Our target is a DUF4252 domain-containing protein from Tenuifilum, or possibly one domain of it: MKNVFLFLFLSVFGIQGFSQSIAEKIVDKYSGEKGFTVVKIGPELFSLAASFDDNGDSHELTTKLKGLLILVSEQPGSVLKKEIETCKEKYGYKQFMEVQDDDGSKVTFLAKLEHDLYGDLIIYAQSPEEELFMSILGKFTRDEIIRMGNSGDSHLSILRKLENK

We start from this 80-residue minibinder: MKKKYFSFKNKKDDDNPDEADDENDSKRFIMDLLRKIFRAAKESGDNSTASFGVVVKVIKLIIDLIFFFFRIFAAFFDEQ

Computed backbone of the complex, before any changes:
Amino acid sequence: MKNVFLFLFLSVFGIQGFSQSIAEKIVDKYSGEKGFTVVKIGPELFSLAASFDDNGDSHELTTKLKGLLILVSEQPGSVLKKEIETCKEKYGYKQFMEVQDDDGSKVTFLAKLEHDLYGDLIIYAQSPEEELFMSILGKFTRDEIIRMGNSGDSHLSILRKLENK
Amino acid sequence: MKKKYFSFKNKKDDDNPDEADDENDSKRFIMDLLRKIFRAAKESGDNSTASFGVVVKVIKLIIDLIFFFFRIFAAFFDEQ
Repeated sequence: MKNVFLFLFLSVFGIQGFSQSIAEKIVDKYSGEKGFTVVKIGPELFSLAASFDDNGDSHELTTKLKGLLILVSEQPGSVLKKEIETCKEKYGYKQFMEVQDDDGSKVTFLAKLEHDLYGDLIIYAQSPEEELFMSILGKFTRDEIIRMGNSGDSHLSILRKLENK
Repeated sequence: MKKKYFSFKNKKDDDNPDEADDENDSKRFIMDLLRKIFRAAKESGDNSTASFGVVVKVIKLIIDLIFFFFRIFAAFFDEQ
């Protein structure tokens, strides 16, 4: 309970941008609500963390990255699914990939395309126990995504170590 | 080959990597990774005493995750 109140106060005093993307509006709608957890990561924290890696591709990403939003729902049902449908129906989002597991878990990858820029990428995961909404804030060309994706194998090996823990 | 960059054999042993069904492992990998990131983010948000070092490590893993997701998006952008 106190964690929810502390998190709400930090969100309010953290001063969000005045012009909000739909991803920010979704996260703010549920901020402070029971059964929801919100994490917002600003570009300054990404730049700080990248400075410890001395990795050139990390610096390119953090230059373009405007932030990251994480919203987790532990409410019963698929509360966030309607928000995803609204993104597709009213905000120009396209679904690019869907991965479904045997237990009914599903991960959906969405992006909004405007004039060759993909903005505020969304990864929506749902399972019987929870929903996860993640948005990578920023605008990226197709070529930037492909180029940064070509570095993905070295980053993936690090993530594989985390999986095995 | 680009898909062969995923050539880390199962951590169990190098002797028998091909007998496991890696297709199910790949699907569960994404979901399990998101769950681990969620747990780390929730613990950091629920406990304002999280150390600076822990926060930096979580952010660096999120950077790695973003690059991995860009690889997934890029696979659908590559024309054939």

The site is a broad hydrophobic surface formed by the target's strands and helices. The binder's second helix lies between these elements, while its first helix, preceded by a long loop, runs alongside. Every structure and outcome here is a computational prediction, and nothing comes from an assay.

Our first mutant combines Ile37Ala, Ala74Tyr and Glu79Asp, and it is expected to hurt. Binder Ala74 normally sits against target Ile145 and Ile146, where tyrosine may be too bulky, but no reliable pose emerges to explain the result.

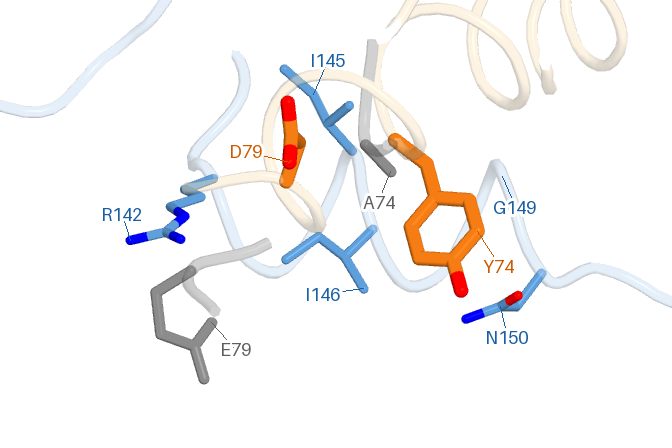
Ala74Tyr and Glu79Asp near target Ile145 and Ile146, with old side chains gray, new ones orange and target residues blue. Each close-up shows one of several predicted models, with close polar atoms joined by dashes; the text goes by what most predictions agree on, which may be fewer bonds.

Next, Asn10Leu, Leu34Ile and Phe73Leu together are expected to help. The pose shifts, and the binder's loop engages a target strand: Leu10 meets target Val99 and Asp101 and pairs backbones with Gln100. Ile34 stays on target Val107, while Leu73 moves from target Phe109, Leu110 and Leu121 to Phe96 and Ile145. We cannot separate their contributions, and all three enter the current lead.

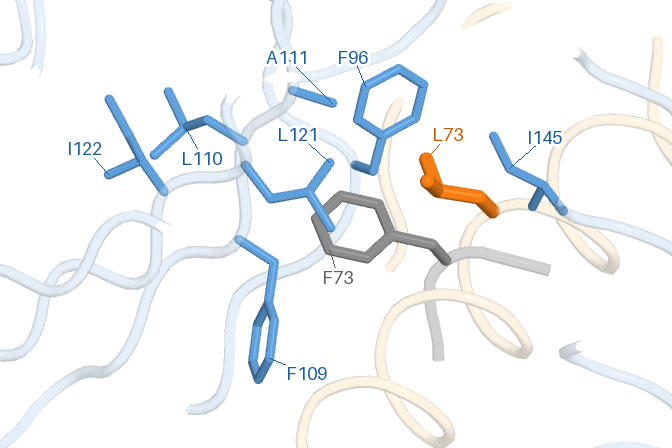
Phe73Leu among target Phe96, Phe109, Leu121 and Ile145.

Adding Ala41Asn, Phe68Met and Phe77Leu is expected to hurt. In the second helix, Met68 trades target Met97, Phe109 and Leu159 for Leu156, and Leu77 loses target Ile146. Polar Asn41 leaves target Ile70. Reduced hydrophobic packing is a plausible cause, and we keep the current lead.

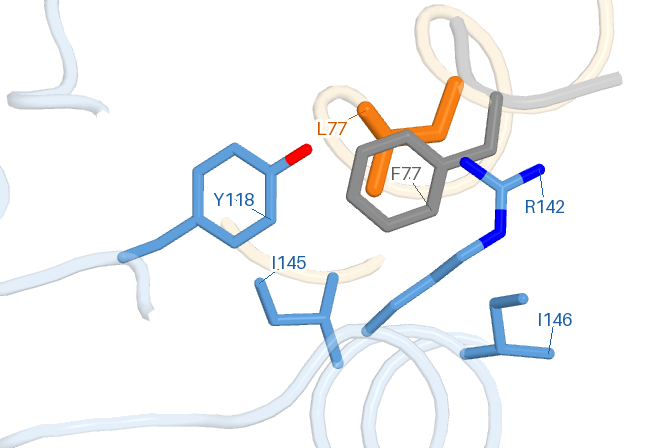
Phe77Leu beside target Tyr118, Arg142, Ile145 and Ile146.

What about Tyr5Asp alone? It is expected to hurt. The loop's tyrosine lies along target Gln95, Phe96 and Glu98, whereas aspartate finds no lasting partner, perhaps repelled by that glutamate. Binder Phe6 also loses its backbone hydrogen bonds to this strand.

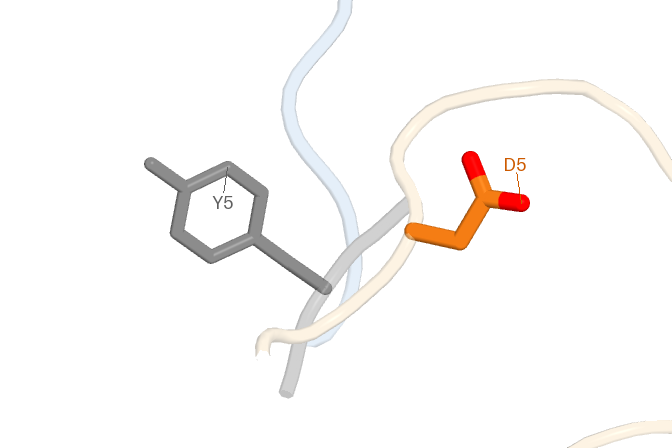
Tyr5Asp, with the old binder laid onto the new pose and no target residue close enough to draw.

With Phe67Tyr, Phe68Leu and Phe70Leu, we expect little difference, so the current lead stays. Both leucines reach less of the target than the rings did, while Tyr67 hydrogen-bonds to the backbone of target Asp57, possibly offsetting that loss.

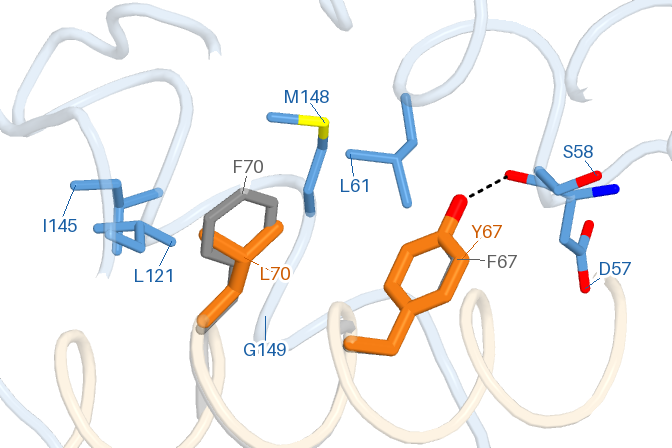
Phe67Tyr and Phe70Leu near target Asp57, Leu61 and Met148.

Tyr5Lys, Asp64Ile, Leu73Met and Phe76Met are likewise expected to be neutral. Flexible Met73 reaches further, to target Ala111 and Tyr118, while Ile64 and Met76 stay by target His155 and Phe96 respectively. Lys5 leaves the target strand, so gains and losses may cancel.

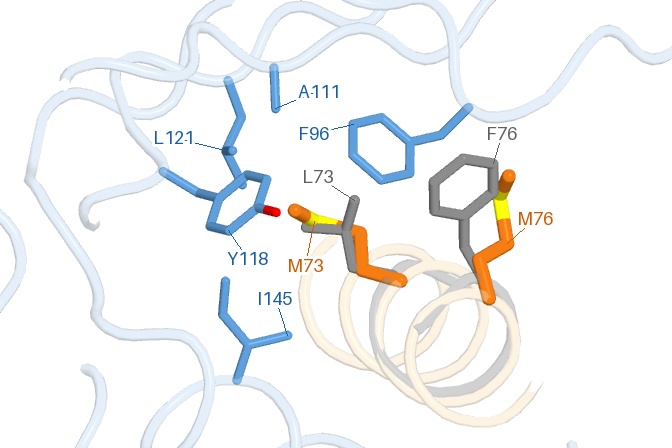
Leu73Met and Phe76Met near target Phe96, Ala111 and Tyr118.

The mutant carrying Tyr5Val, Val56Leu and Phe76Leu is expected to hurt. Leu56 adds target Leu48, and Leu76 retains target Phe96. However, the small Val5 reaches only target Gln95, and binder Phe8 loses its backbone bond to target Gln100, suggesting a looser loop.

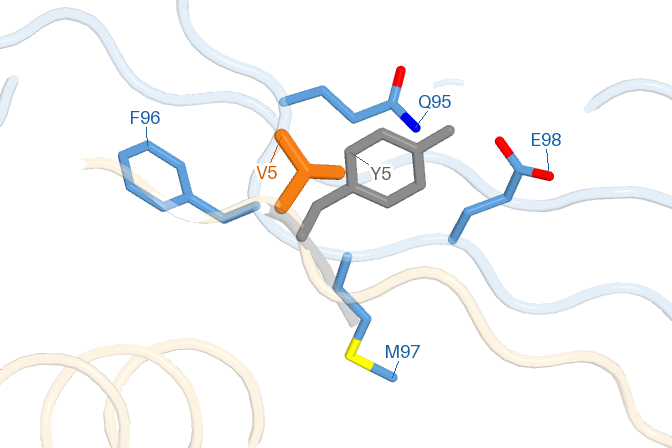
Tyr5Val beside target Gln95, Phe96 and Glu98.

Now take Phe38Ile, a single change in the first helix, which is expected to help. The ring lay against target Ile70, Leu132, Phe133 and Met134; isoleucine keeps Leu132 and picks up Val72 and Glu130. A compact, branched hydrophobe seems to fit these strands better, and it joins the current lead.

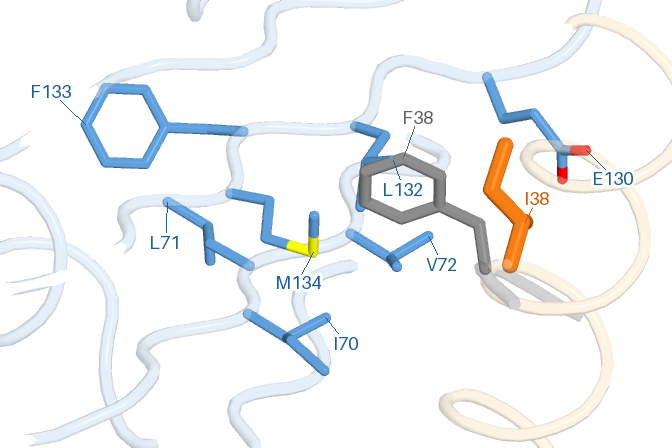
Phe38Ile among target Ile70, Val72, Glu130 and Leu132.

Together, Ile38Asn, Ile62Trp, Phe69Val and Phe76Ile are expected to hurt badly. Asn38 hydrogen-bonds to target Glu130 but leaves Leu132, and Val69 gives up target Phe109, Leu110 and Leu121. Bulky Trp62 reaches target Ile41 and Ile70, while Ile76 slides from target Phe96 to Met97. The pose shifts, perhaps because the hydrophobic face no longer matches the site.

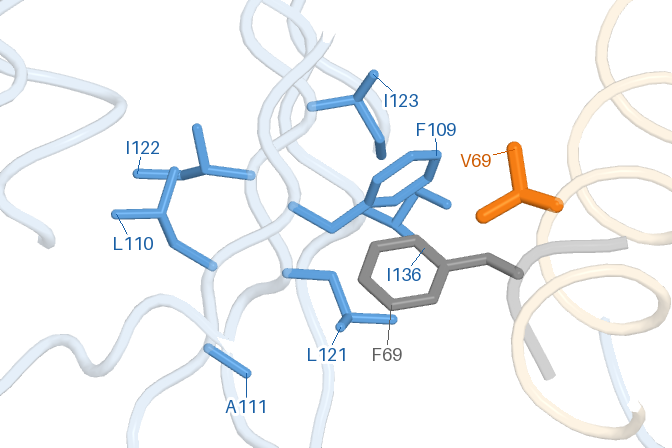
Phe69Val among target Phe109, Leu121, Ile123 and Ile136.

We also expect Tyr5Leu, Ser44Gly, Asp64Ala and Leu73Gln to hurt greatly. The binder repositions, Leu5 leaves the target strand, and Gln73 keeps target Ile145 but loses Phe96. An amide probably suits this oily patch poorly, and glycine may weaken the first helix.

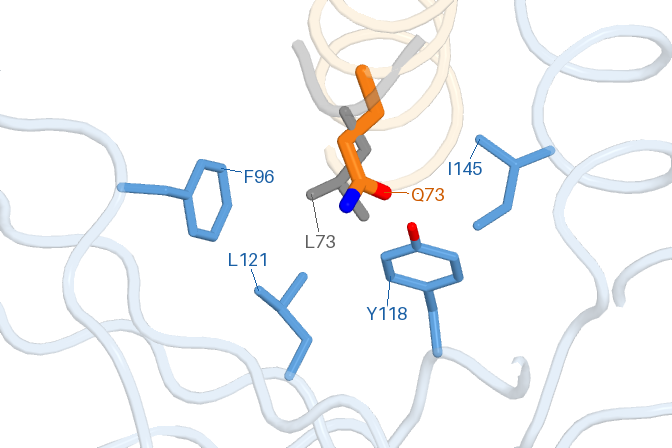
Leu73Gln near target Phe96, Leu121 and Ile145.

Glu23Asn alone is expected to make no real difference. This first-helix glutamate only grazes target Leu162, and asparagine has no stable contact, so little is at stake.

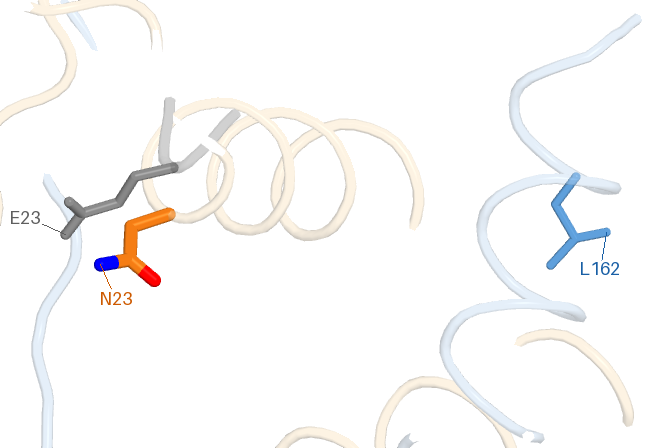
Glu23Asn near target Leu162.

Then come Tyr5Asn, Ile38Lys and Phe76Asn, which are expected to hurt. Lys38 forms a salt bridge with target Glu130 but gives up Val72. Asn76 stays on target Phe96, while Asn5 disengages and the loop loses backbone bonds to target Gln100. The new charge pair apparently cannot cover the losses.

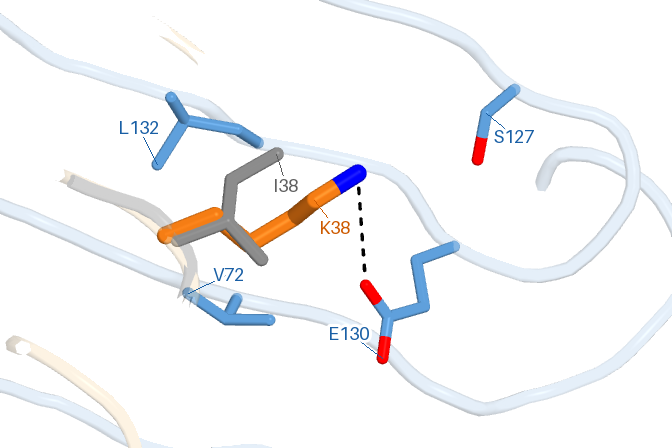
Ile38Lys beside target Val72, Glu130 and Leu132.

Reversing a charge with Glu23Arg is expected to leave things about level. Arginine, like asparagine, finds no steady partner, consistent with a position outside the working interface. The current lead keeps its glutamate.

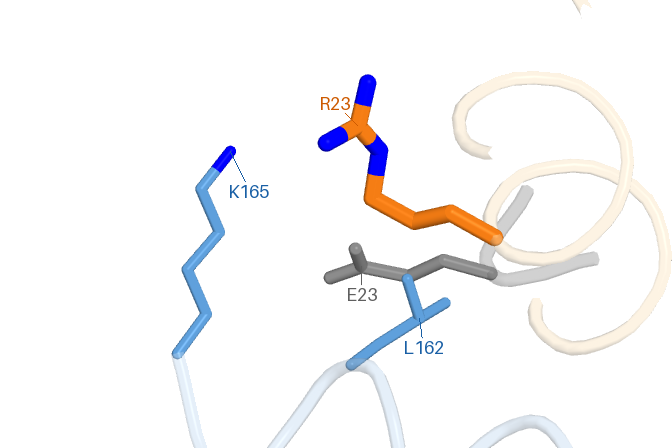
Glu23Arg near target Leu162 and Lys165.

The combination of Lys4Tyr, Ser7His and Arg35His is expected to hurt. The two loop positions have marginal contact at most, before or after. Binder Arg35, though, forms salt bridges with target Asp101 and Asp103, which the shorter, mostly neutral histidine loses. That may contribute, as may the loop's lost backbone pairing with target Gln100.

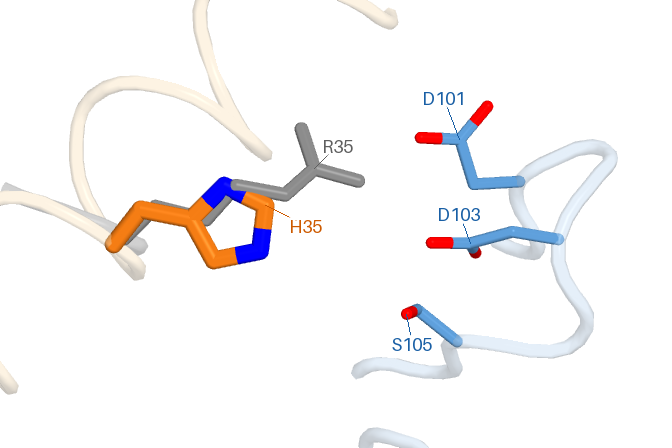
Arg35His near target Asp101, Asp103 and Ser105.

Now consider Tyr5Asp, Phe6Met, Met31Phe and Ile62Ala, a set that is expected to help. The loop loses much of its hold, and Ala62 keeps target Met134 but drops Leu68. In the first helix, Phe31 retains methionine's partners, target Val99, Ser105 and Val107, and adds Gln100, Asp101 and Lys106. Tyr5Asp alone was unfavorable earlier, so the broad ring may be compensating, though no mutant isolates it. All four changes enter the current lead.

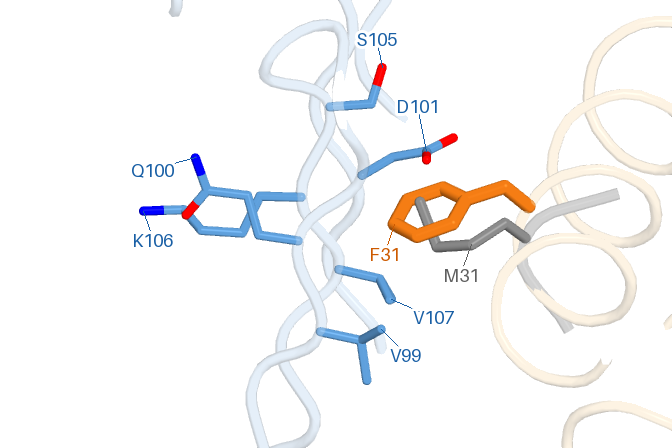
Met31Phe among target Val99, Gln100, Asp101, Ser105, Lys106 and Val107.

Met6Trp, Lys12Tyr, Ile59Lys and Phe68Trp are expected to hurt severely. The pose moves, and although Trp6 rests on target Met97 and Val99, Tyr12 makes no lasting contact. Lys59 loses target Ile41 and brings a charge beside Phe46 and Ala49, while Trp68 abandons target Met97, Phe109 and Leu159. A buried charge and an oversized ring are both plausible causes.

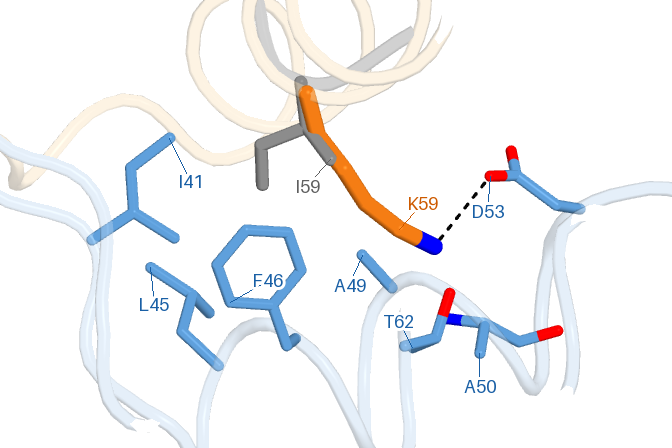
Ile59Lys near target Ile41, Phe46 and Ala49.

Our best design therefore carries Tyr5Asp, Phe6Met, Asn10Leu, Met31Phe, Leu34Ile, Phe38Ile, Ile62Ala and Phe73Leu. It is predicted to be far better than the start, with a confidently modelled interface, and it reads: MKKKDMSFKLKKDDDNPDEADDENDSKRFIFDLIRKIIRAAKESGDNSTASFGVVVKVIKLAIDLIFFFFRILAAFFDEQ

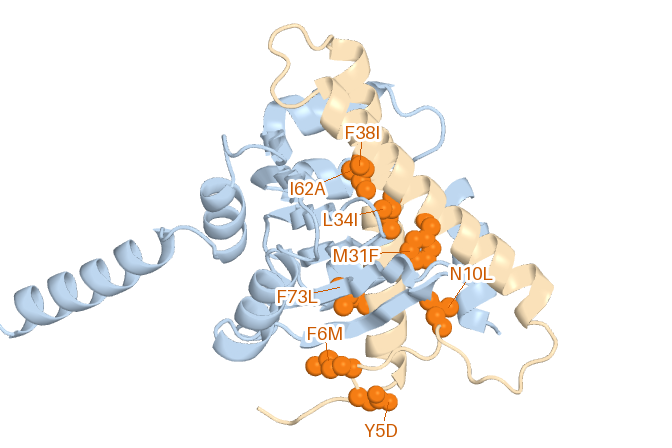
The final complex, with the target pale blue, the binder pale orange and side chains that differ from the start as orange spheres.

So what does this target want? The predictions favor a long hydrophobic face on the binder's second helix: Ile59 against target Ile41 and Phe46, phenylalanines at 68 and 69 around target Phe109, leucine or perhaps methionine at 73 by target Phe96, and Phe77 by target Ile145 and Ile146. On the first helix, they favor isoleucine at 38, the only gain isolated by a single change, and probably an aromatic ring at 31 and arginine at 35. Binder position 23 tolerates the polar replacements tried, and loop contacts seem useful but can be traded for packing elsewhere.

Mostly on the evidence of combined changes, the predictions argue against polar or charged side chains at binder positions 38, 59 and 73, extra bulk at 62, 68 and 74, and smaller replacements for the rings at 69 and 77.